User: A tyrosine sits on a loop of ClpS, the bacterial Clp protease adapter protein, in the site my antibody Fv is modelled against.

The target sequence: MSEVASQKQSATRTRKKSKTGEPSLYKVILLNDDYTTFDFVVSVLTGIFGKSVPEAVTITADVHHKGSGICGVFTRDIAETKVDMVTQSSKKAGFPLRCTIEKA

The starting Fv: VH: EVQLVQSGAEVKKPGSSVKVSCKASGYTFSNYNISWVRQAPGQGLEWMGVIFPKYGKTNYAQKFQGRVTITADESTSTAYMELSSLRSEDTAVYYCARVLSVGTGGLDYWGQGTLVTVSS VL: NFMLTQPHSVSESPGKTVTISCTRSSGNILAFMVQWYQQRPGSAPTTVIYEYDKRPSGVPDRFSGSIDSSSNSASLTISGLKTEDEADYYCQSRESGKVDLVFGGGTKLTVL

The predicted pose of the binder on its target:
């Protein structure tokens, strides 16, 4: 089961009902560019985001064809850590791969 | 309407150099990379290298490192491949091809080929 | 580095279906997109499949591509064979961690 189910809009007072009562969640998003190779993006998704190879290929195809792809949804500090890890891995490999967050 | 038109066939002596041109039309030249691929008589396709005009970069197959130079002239929409220290085994048809996408490395349009014959 | 292995030749009758395999020797084939090129005698190659299974405009839908991850291979399938399909076919993929392209050895298709 996905832990992202907790971010639903809610009209009730349940523990998961209100955005003000729970930590905000952030999508981590990879952006397409004209230099980064397909296999490097797959390796980022498996190594940093724990995706299976088939899942990573699907997300990478979204990045390639749609311009972006969602890597996962996390609390803010975890999402920022994931972005930093992608940035450092990309720098080390010599690729201009960009990664951002946005509120879910 | 994308076209890659290559220079004509050449006969060269061992030890010399050859420079093959590839004139592109029908698209914005700097938006796409150009790979060079050769084919010896009766043999398969062999990748030689690629130029990334937008980034000002080249990458060469290790086999050709030190002998091949790939360049581009954006003002004429023309890519060039120069192979030096020619040997008889360099006799081949040389193709330029447009790279559809860096991520995949797929080639979508090919030049007509340039036969280079290296003989004494 | 790695190899892409294709059968040397295949043959089949007009109207029938042929499948040409392309096996990657190392690295998961799913992570390295596969293209297929057709080369008729005396002509430059042309692209018939890109990104595993996509057809460029003008390529008939009787050409299809597929992946089998359990055998680490890609396949080009040509149904409804025509005599004009007689050609050499090359698969192509990318070296791990590099921009380098690698071609399979090629398959000569004869349509009898």
């Amino acid at each position: 089961m996905s832990e992202v189910a907790s971010q639903k809009q809610s009209a009730t007072r349940t523990r998961k009902k209100s955005k003000t009562g729970e930590p905000s969640l952030y999508k981590v998003i990879l952006l397409n560019d004209d230099y980064t190779t397909f296999d490097f993006v797959v390796s980022v998704l498996t190594g940093i985001f724990g995706k299976s190879v088939p899942e990573a290929v699907t997300i990478t195809a979204d990045v390639h064809h749609k311009g972006s792809g969602i890597c996962g949804v996390f609390t803010r500090d975890i999402a920022e850590t994931k972005v930093d890890m992608v940035t450092q891995s990309s720098k080390k490999a010599g690729f201009p791969l960009r990664c951002t967050i946005e509120k879910a | 309407e994308v076209q890659l038109v290559q220079s004509g066939a050449e006969v060269k002596k061992p030890g010399s150099s050859v420079k093959v041109s590839c004139k592109a039309s029908g698209y914005t030249f700097s938006n796409y990379n150009i790979s060079w691929v050769r084919q010896a008589p009766g043999q398969g396709l062999e990748w030689m290298g690629v130029i990334f005009p937008k980034y000002g970069k080249t990458n060469y197959a290790q086999k050709f490192q030190g002998r091949v130079t790939i360049t581009a002239d954006e003002s004429t929409s023309t890519a060039y491949m120069e192979l030096s220290s020619l040997r008889s085994e360099d006799t081949a048809v040389y193709y330029c091809a447009r790279v559809l996408s860096v991520g995949t490395g797929g080639l979508d349009y090919w030049g007509q080929g340039t036969l280079v014959t290296v003989s004494s | 580095n790695f190899m892409l292995t294709q059968p040397h030749s295949v043959s089949e009758s007009p109207g029938k279906t042929v499948t040409i395999s392309c096996t990657r020797s190392s690295g998961n084939i799913l992570a390295f997109m596969v293209q297929w090129y057709q080369q008729r005698p005396g002509s430059a190659p042309t692209t018939v499949i890109y990104e595993y299974d996509k057809r460029p405009s003008g390529v008939p839908d009787r050409f299809s591509g597929s992946i089998d991850s359990s055998s680490n291979s890609a396949s080009l399938t040509i149904s409804g064979l025509k005599t004009e399909d007689e050609a050499d076919y090359y698969c192509q993929s990318r070296e791990s961690g590099k921009v380098d392209l690698v071609f399979g050895g090629g398959t000569k298709l004869t349509v009898l």

How do they meet?

Expert: That tyrosine is Y35. Binder residues carry HC or LC for heavy or light chain, target residues have no prefix, and numbering is sequential along each chain. The heavy chain surrounds Y35 and reaches D34, F38 and H64, while the light chain meets T37, F38, D39, V42, V53, H64 and H65. All structures and outcomes here are computed, with no experimental confirmation.

User: True or false: the HC V102L candidate binds less tightly than the start.

Expert: False; predicted binding is roughly equal, so the start remains the running best. In CDR-H3, valine rests against D34 and Y35, whereas leucine only grazes H64 and H65. HC S101 and LC E51 also lose their hydrogen bonds to H64. The contacts don't explain why this costs so little.

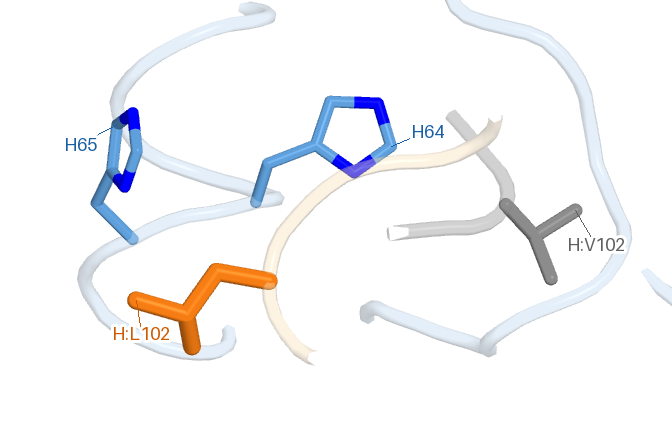
HC V102L near H64 and H65, with the old binder laid onto the new pose, the old side chain gray, the new one orange and target residues blue. Dashes in these pictures mark polar contacts in a single prediction; a bond that most other predictions lack is treated as absent in the text.

User: Would ordering LC L30M give me a better binder?

Expert: No, an equivalent one is predicted. This CDR-L1 side chain shifts from V53 to P54, apparently trading one hydrophobic contact for another.

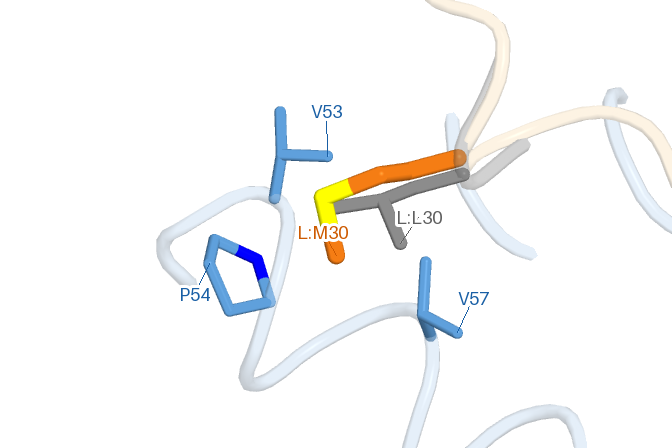
LC L30M beside V53, P54 and V57.

User: Does LC M33P improve recognition of the target?

Expert: Yes, modelled recognition improves, and this becomes the running best. Both residues lie against F38. Proline restricts the backbone, so it may steady CDR-L1 while still offering the ring a nonpolar surface.

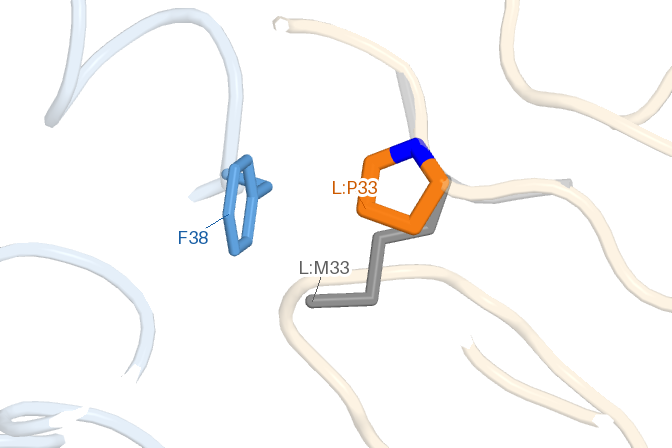
LC M33P beside F38.

User: Does HC F52T reduce binding?

Expert: Yes, predicted binding falls sharply. The CDR-H2 phenylalanine leans on Y35, and with threonine the complex has no reliable arrangement. A small polar side chain probably covers the tyrosine too poorly.

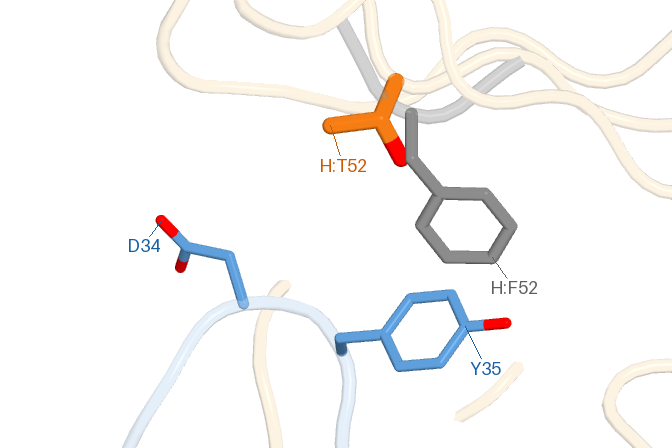
HC F52T near D34 and Y35, laid onto the earlier pose.

User: Does LC E51D do anything to binding at all?

Expert: Not really, it's predicted to be neutral, and glutamate stays. In CDR-L2 it hydrogen-bonds to H65, which the shorter aspartate hardly reaches. Keeping the negative charge may be enough.

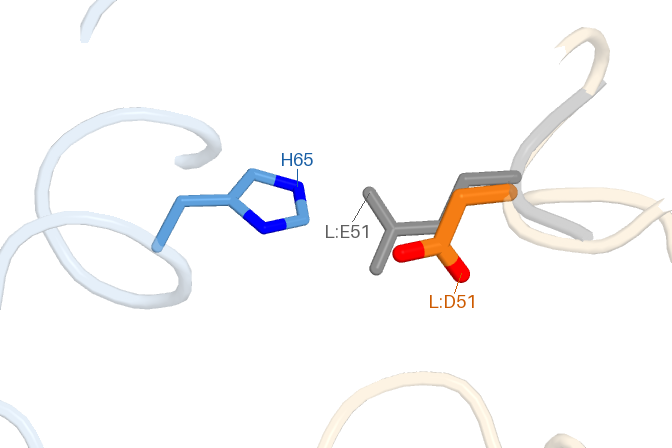
LC E51D beside H65.

User: Does LC P56R improve binding?

Expert: No, the computed effect is roughly neutral. Neither residue makes a consistent target contact from this part of CDR-L2, so the added charge probably has no partner.

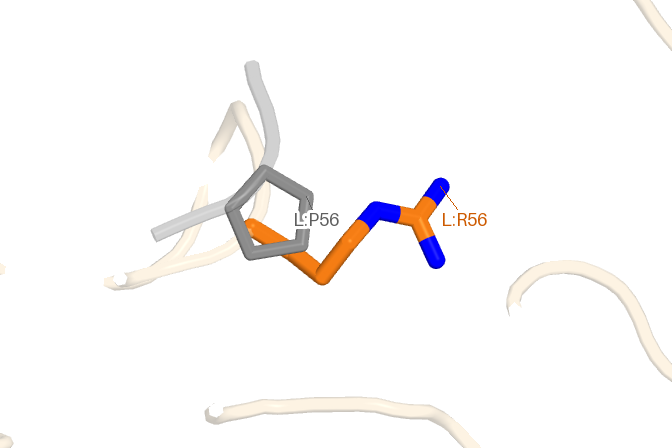
LC P56R, with no target residue close enough to draw.

User: True or false: HC K57D with HC G103M binds less tightly than the running best.

Expert: True, it's predicted to bind far less tightly. HC K57 in CDR-H2 lies along Y35, and HC G103 in CDR-H3 forms a backbone-to-backbone hydrogen bond with F38. The candidate cannot be placed with confidence. Aspartate lacks lysine's long hydrocarbon stretch, and methionine may crowd a close backbone approach, but neither effect is isolated.

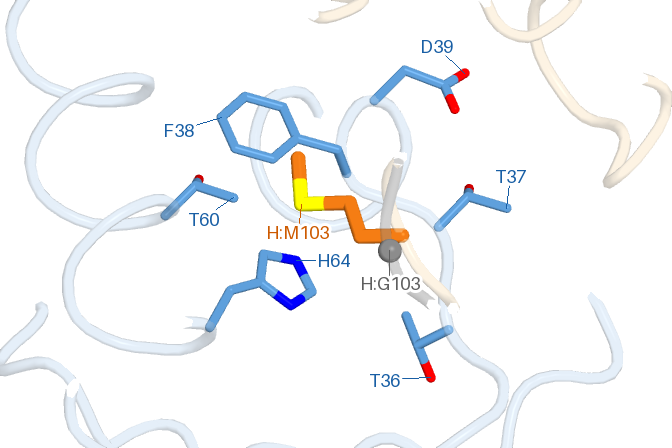
HC G103M among T36, T37, F38, D39, T60 and H64, laid onto the earlier pose.

User: Would ordering LC A31Y give me a better binder?

Expert: No, a worse one is expected. The CDR-L1 alanine touches V42, while tyrosine spreads across D39, V42 and V53. HC N33 also gains a hydrogen bond to the D34 backbone, and HC T104 meets F38. These gains don't explain the decline, though the ring may be too bulky to fit comfortably.

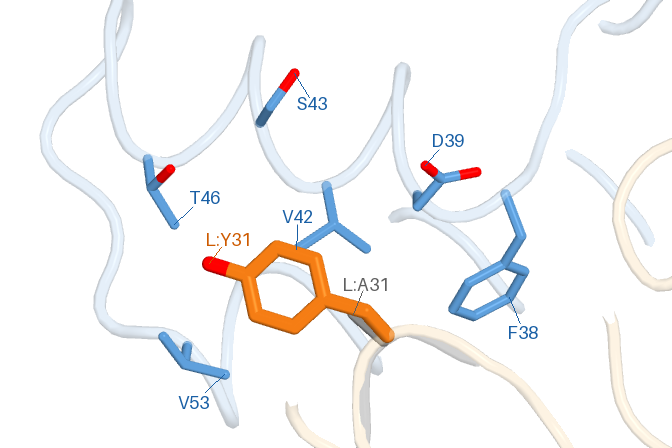
LC A31Y among F38, D39, V42, S43, T46 and V53.

User: Does HC Y55H with LC P33E improve recognition?

Expert: No, modelled recognition worsens greatly. HC Y55 in CDR-H2 contacts D34 and Y35 and hydrogen-bonds to the D34 backbone, while LC P33 sits against F38. No dependable pose emerges for the candidate. Histidine's shorter reach, a charge beside nonpolar F38, or both could be responsible.

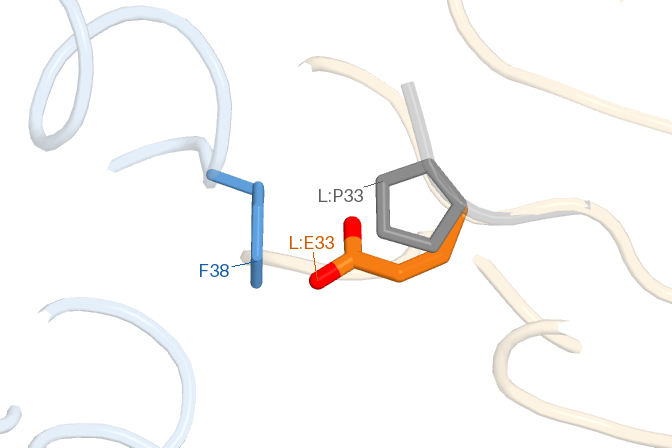
LC P33E beside F38, laid onto the earlier pose.

User: Does HC F52I with LC R94Q reduce binding?

Expert: No, predicted binding increases greatly, and both mutations join LC M33P in the running best. Isoleucine keeps phenylalanine's contact with Y35, while glutamine in CDR-L3 only brushes T37, where arginine rests. HC T104 now meets F38, LC V99 meets Y35, and the backbones of LC A31 and D39 form a hydrogen bond, although HC V102 leaves D34. Smaller side chains may let the interface settle differently, but neither mutation can take the credit alone.

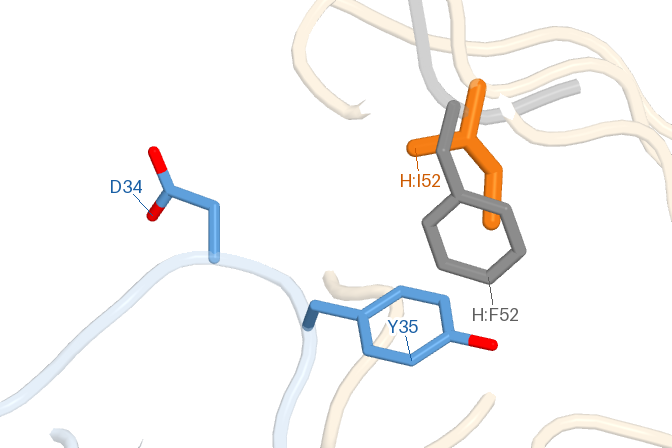
HC F52I beside D34 and Y35.

User: Does LC A31R do anything to binding?

Expert: Yes, it greatly weakens predicted binding. Alanine touches D39 and V42 and bonds to the D39 backbone. Arginine does likewise, adding a contact with S43 and a salt bridge to D39, but HC T104 loses F38. Together with the tyrosine result, this suggests that a small side chain matters more here than extra contacts.

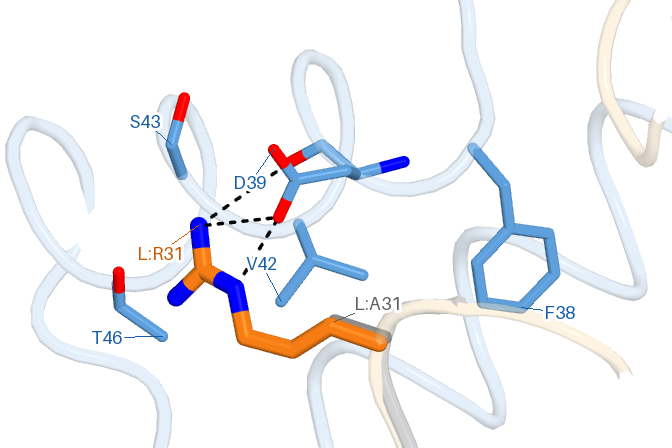
LC A31R among F38, D39, V42, S43 and T46.

User: Does LC F32N improve binding?

Expert: No, it makes computed binding much worse. The CDR-L1 phenylalanine lies against D39, and asparagine leaves the pose uncertain. The broad ring may supply surface or loop support that a small amide cannot.

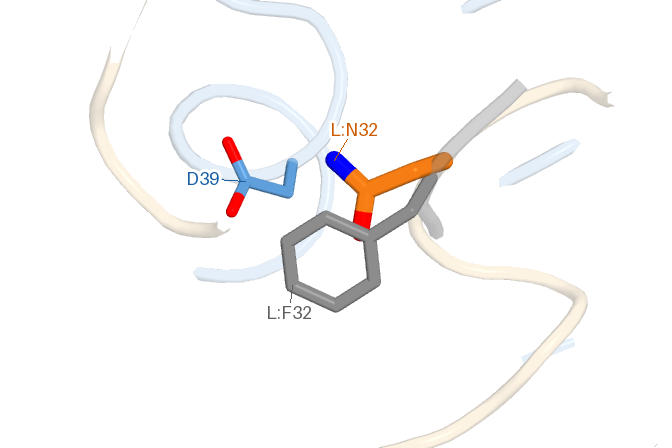
LC F32N beside D39.

User: True or false: HC K57M binds less tightly than the running best.

Expert: True, it's predicted to bind less tightly. Methionine keeps lysine's contact with Y35, but nearby HC Y55 loses both its packing and its hydrogen bond with D34. Lysine's charge may help near this acidic target loop.

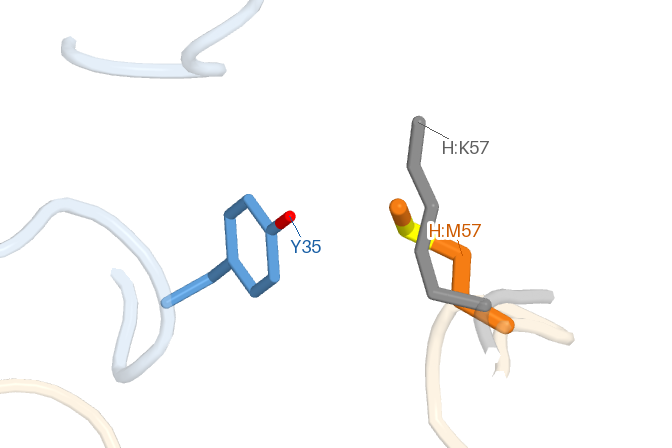
HC K57M beside Y35.

User: Would ordering LC E51N give me a better binder?

Expert: No, a far worse one is predicted. In the running best, glutamate hydrogen-bonds to H64 and H65, while asparagine holds no consistent contact. Since similarly sized aspartate is tolerated in an earlier background, charge probably matters more than length.

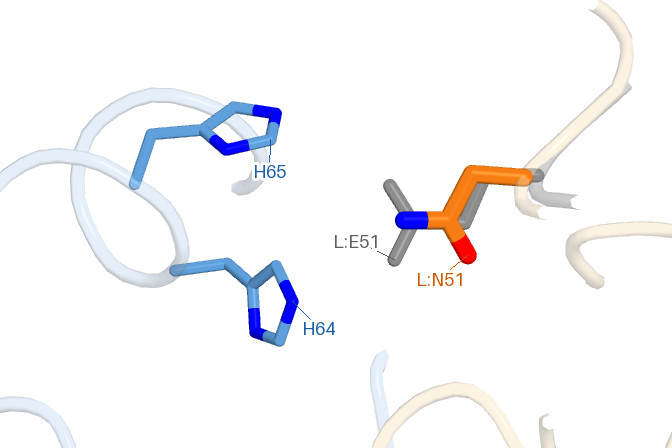
LC E51N near H64 and H65.

User: Does LC S96D improve recognition?

Expert: No, modelled recognition worsens sharply. The CDR-L3 serine just skims D39, and the candidate finds no convincing placement. Repulsion between the aspartates is a plausible cause.

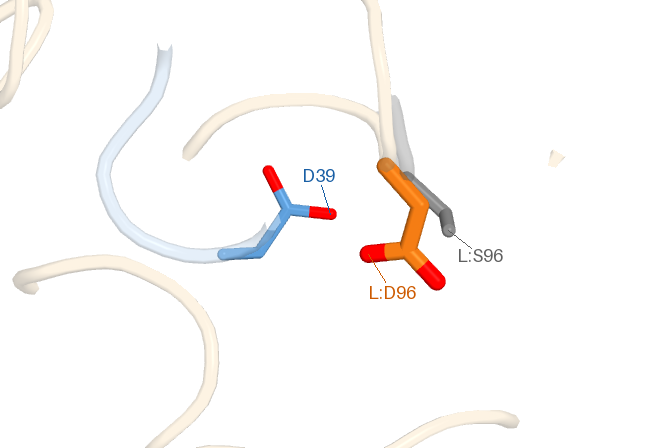
LC S96D near D39, laid onto the earlier pose.

User: Does HC G103D with LC E51D reduce binding?

Expert: Yes, the predicted reduction is large. The glycine bonds to the F38 backbone and the glutamate to H64 and H65, but the candidate's pose is too uncertain to assign contacts. LC E51D alone is neutral in an earlier background, so suspicion falls on HC G103D, without proof.

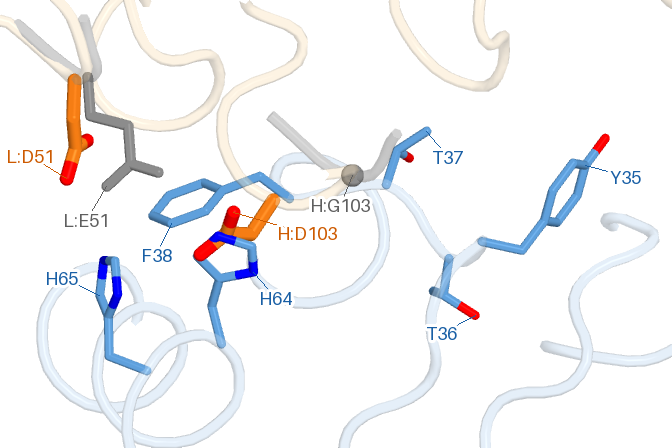
HC G103D and LC E51D with Y35, T36, T37, F38, H64 and H65, laid onto the earlier pose.

User: Does HC P53F do anything to binding?

Expert: Yes, it strengthens predicted binding and joins the running best. Neither residue steadily touches the target, but HC Y55 leaves D34 and moves its hydrogen bond to the D33 backbone. Replacing proline may help indirectly by reshaping CDR-H2.

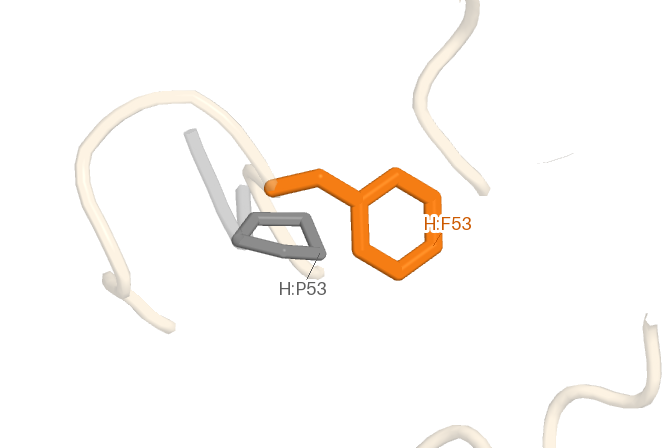
HC P53F, with no target residue close enough to draw.

User: Which candidate is best overall?

Expert: The one carrying HC F52I, HC P53F, LC M33P and LC R94Q. Its interface is confidently modelled, and it is predicted to bind far better than the start.

Its sequence: VH: EVQLVQSGAEVKKPGSSVKVSCKASGYTFSNYNISWVRQAPGQGLEWMGVIIFKYGKTNYAQKFQGRVTITADESTSTAYMELSSLRSEDTAVYYCARVLSVGTGGLDYWGQGTLVTVSS VL: NFMLTQPHSVSESPGKTVTISCTRSSGNILAFPVQWYQQRPGSAPTTVIYEYDKRPSGVPDRFSGSIDSSSNSASLTISGLKTEDEADYYCQSQESGKVDLVFGGGTKLTVL

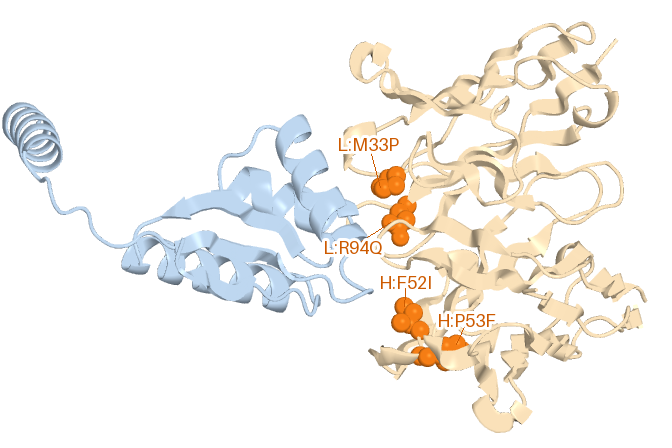
The whole final complex, with the target pale blue, the binder pale orange and side chains that differ from the start as orange spheres.

User: What does this target want from a binder?

Expert: The predictions favor nonpolar surface around Y35, supplied by HC I52, HC Y55, HC V102, LC V99 and the long side chain of HC K57. Nearby, positive HC K54 pairs with D34, and phenylalanine is preferred to proline at HC 53. F38 takes a backbone hydrogen bond from HC G103 and packing from HC T104 and LC P33. Around D39, the favored arrangement is a small residue at LC 31, a ring at LC 32 and a backbone hydrogen bond from LC G97. H65 suits an acidic partner at LC 51.

They tolerate the hydrophobic swaps at LC 30 and HC 102. They disfavor bulk at LC 31, small polar residues at HC 52 or LC 32, an acid at LC 96, and loss of charge at LC 51 or HC 57. Glycine looks safest at HC 103, though that evidence comes only from paired mutations.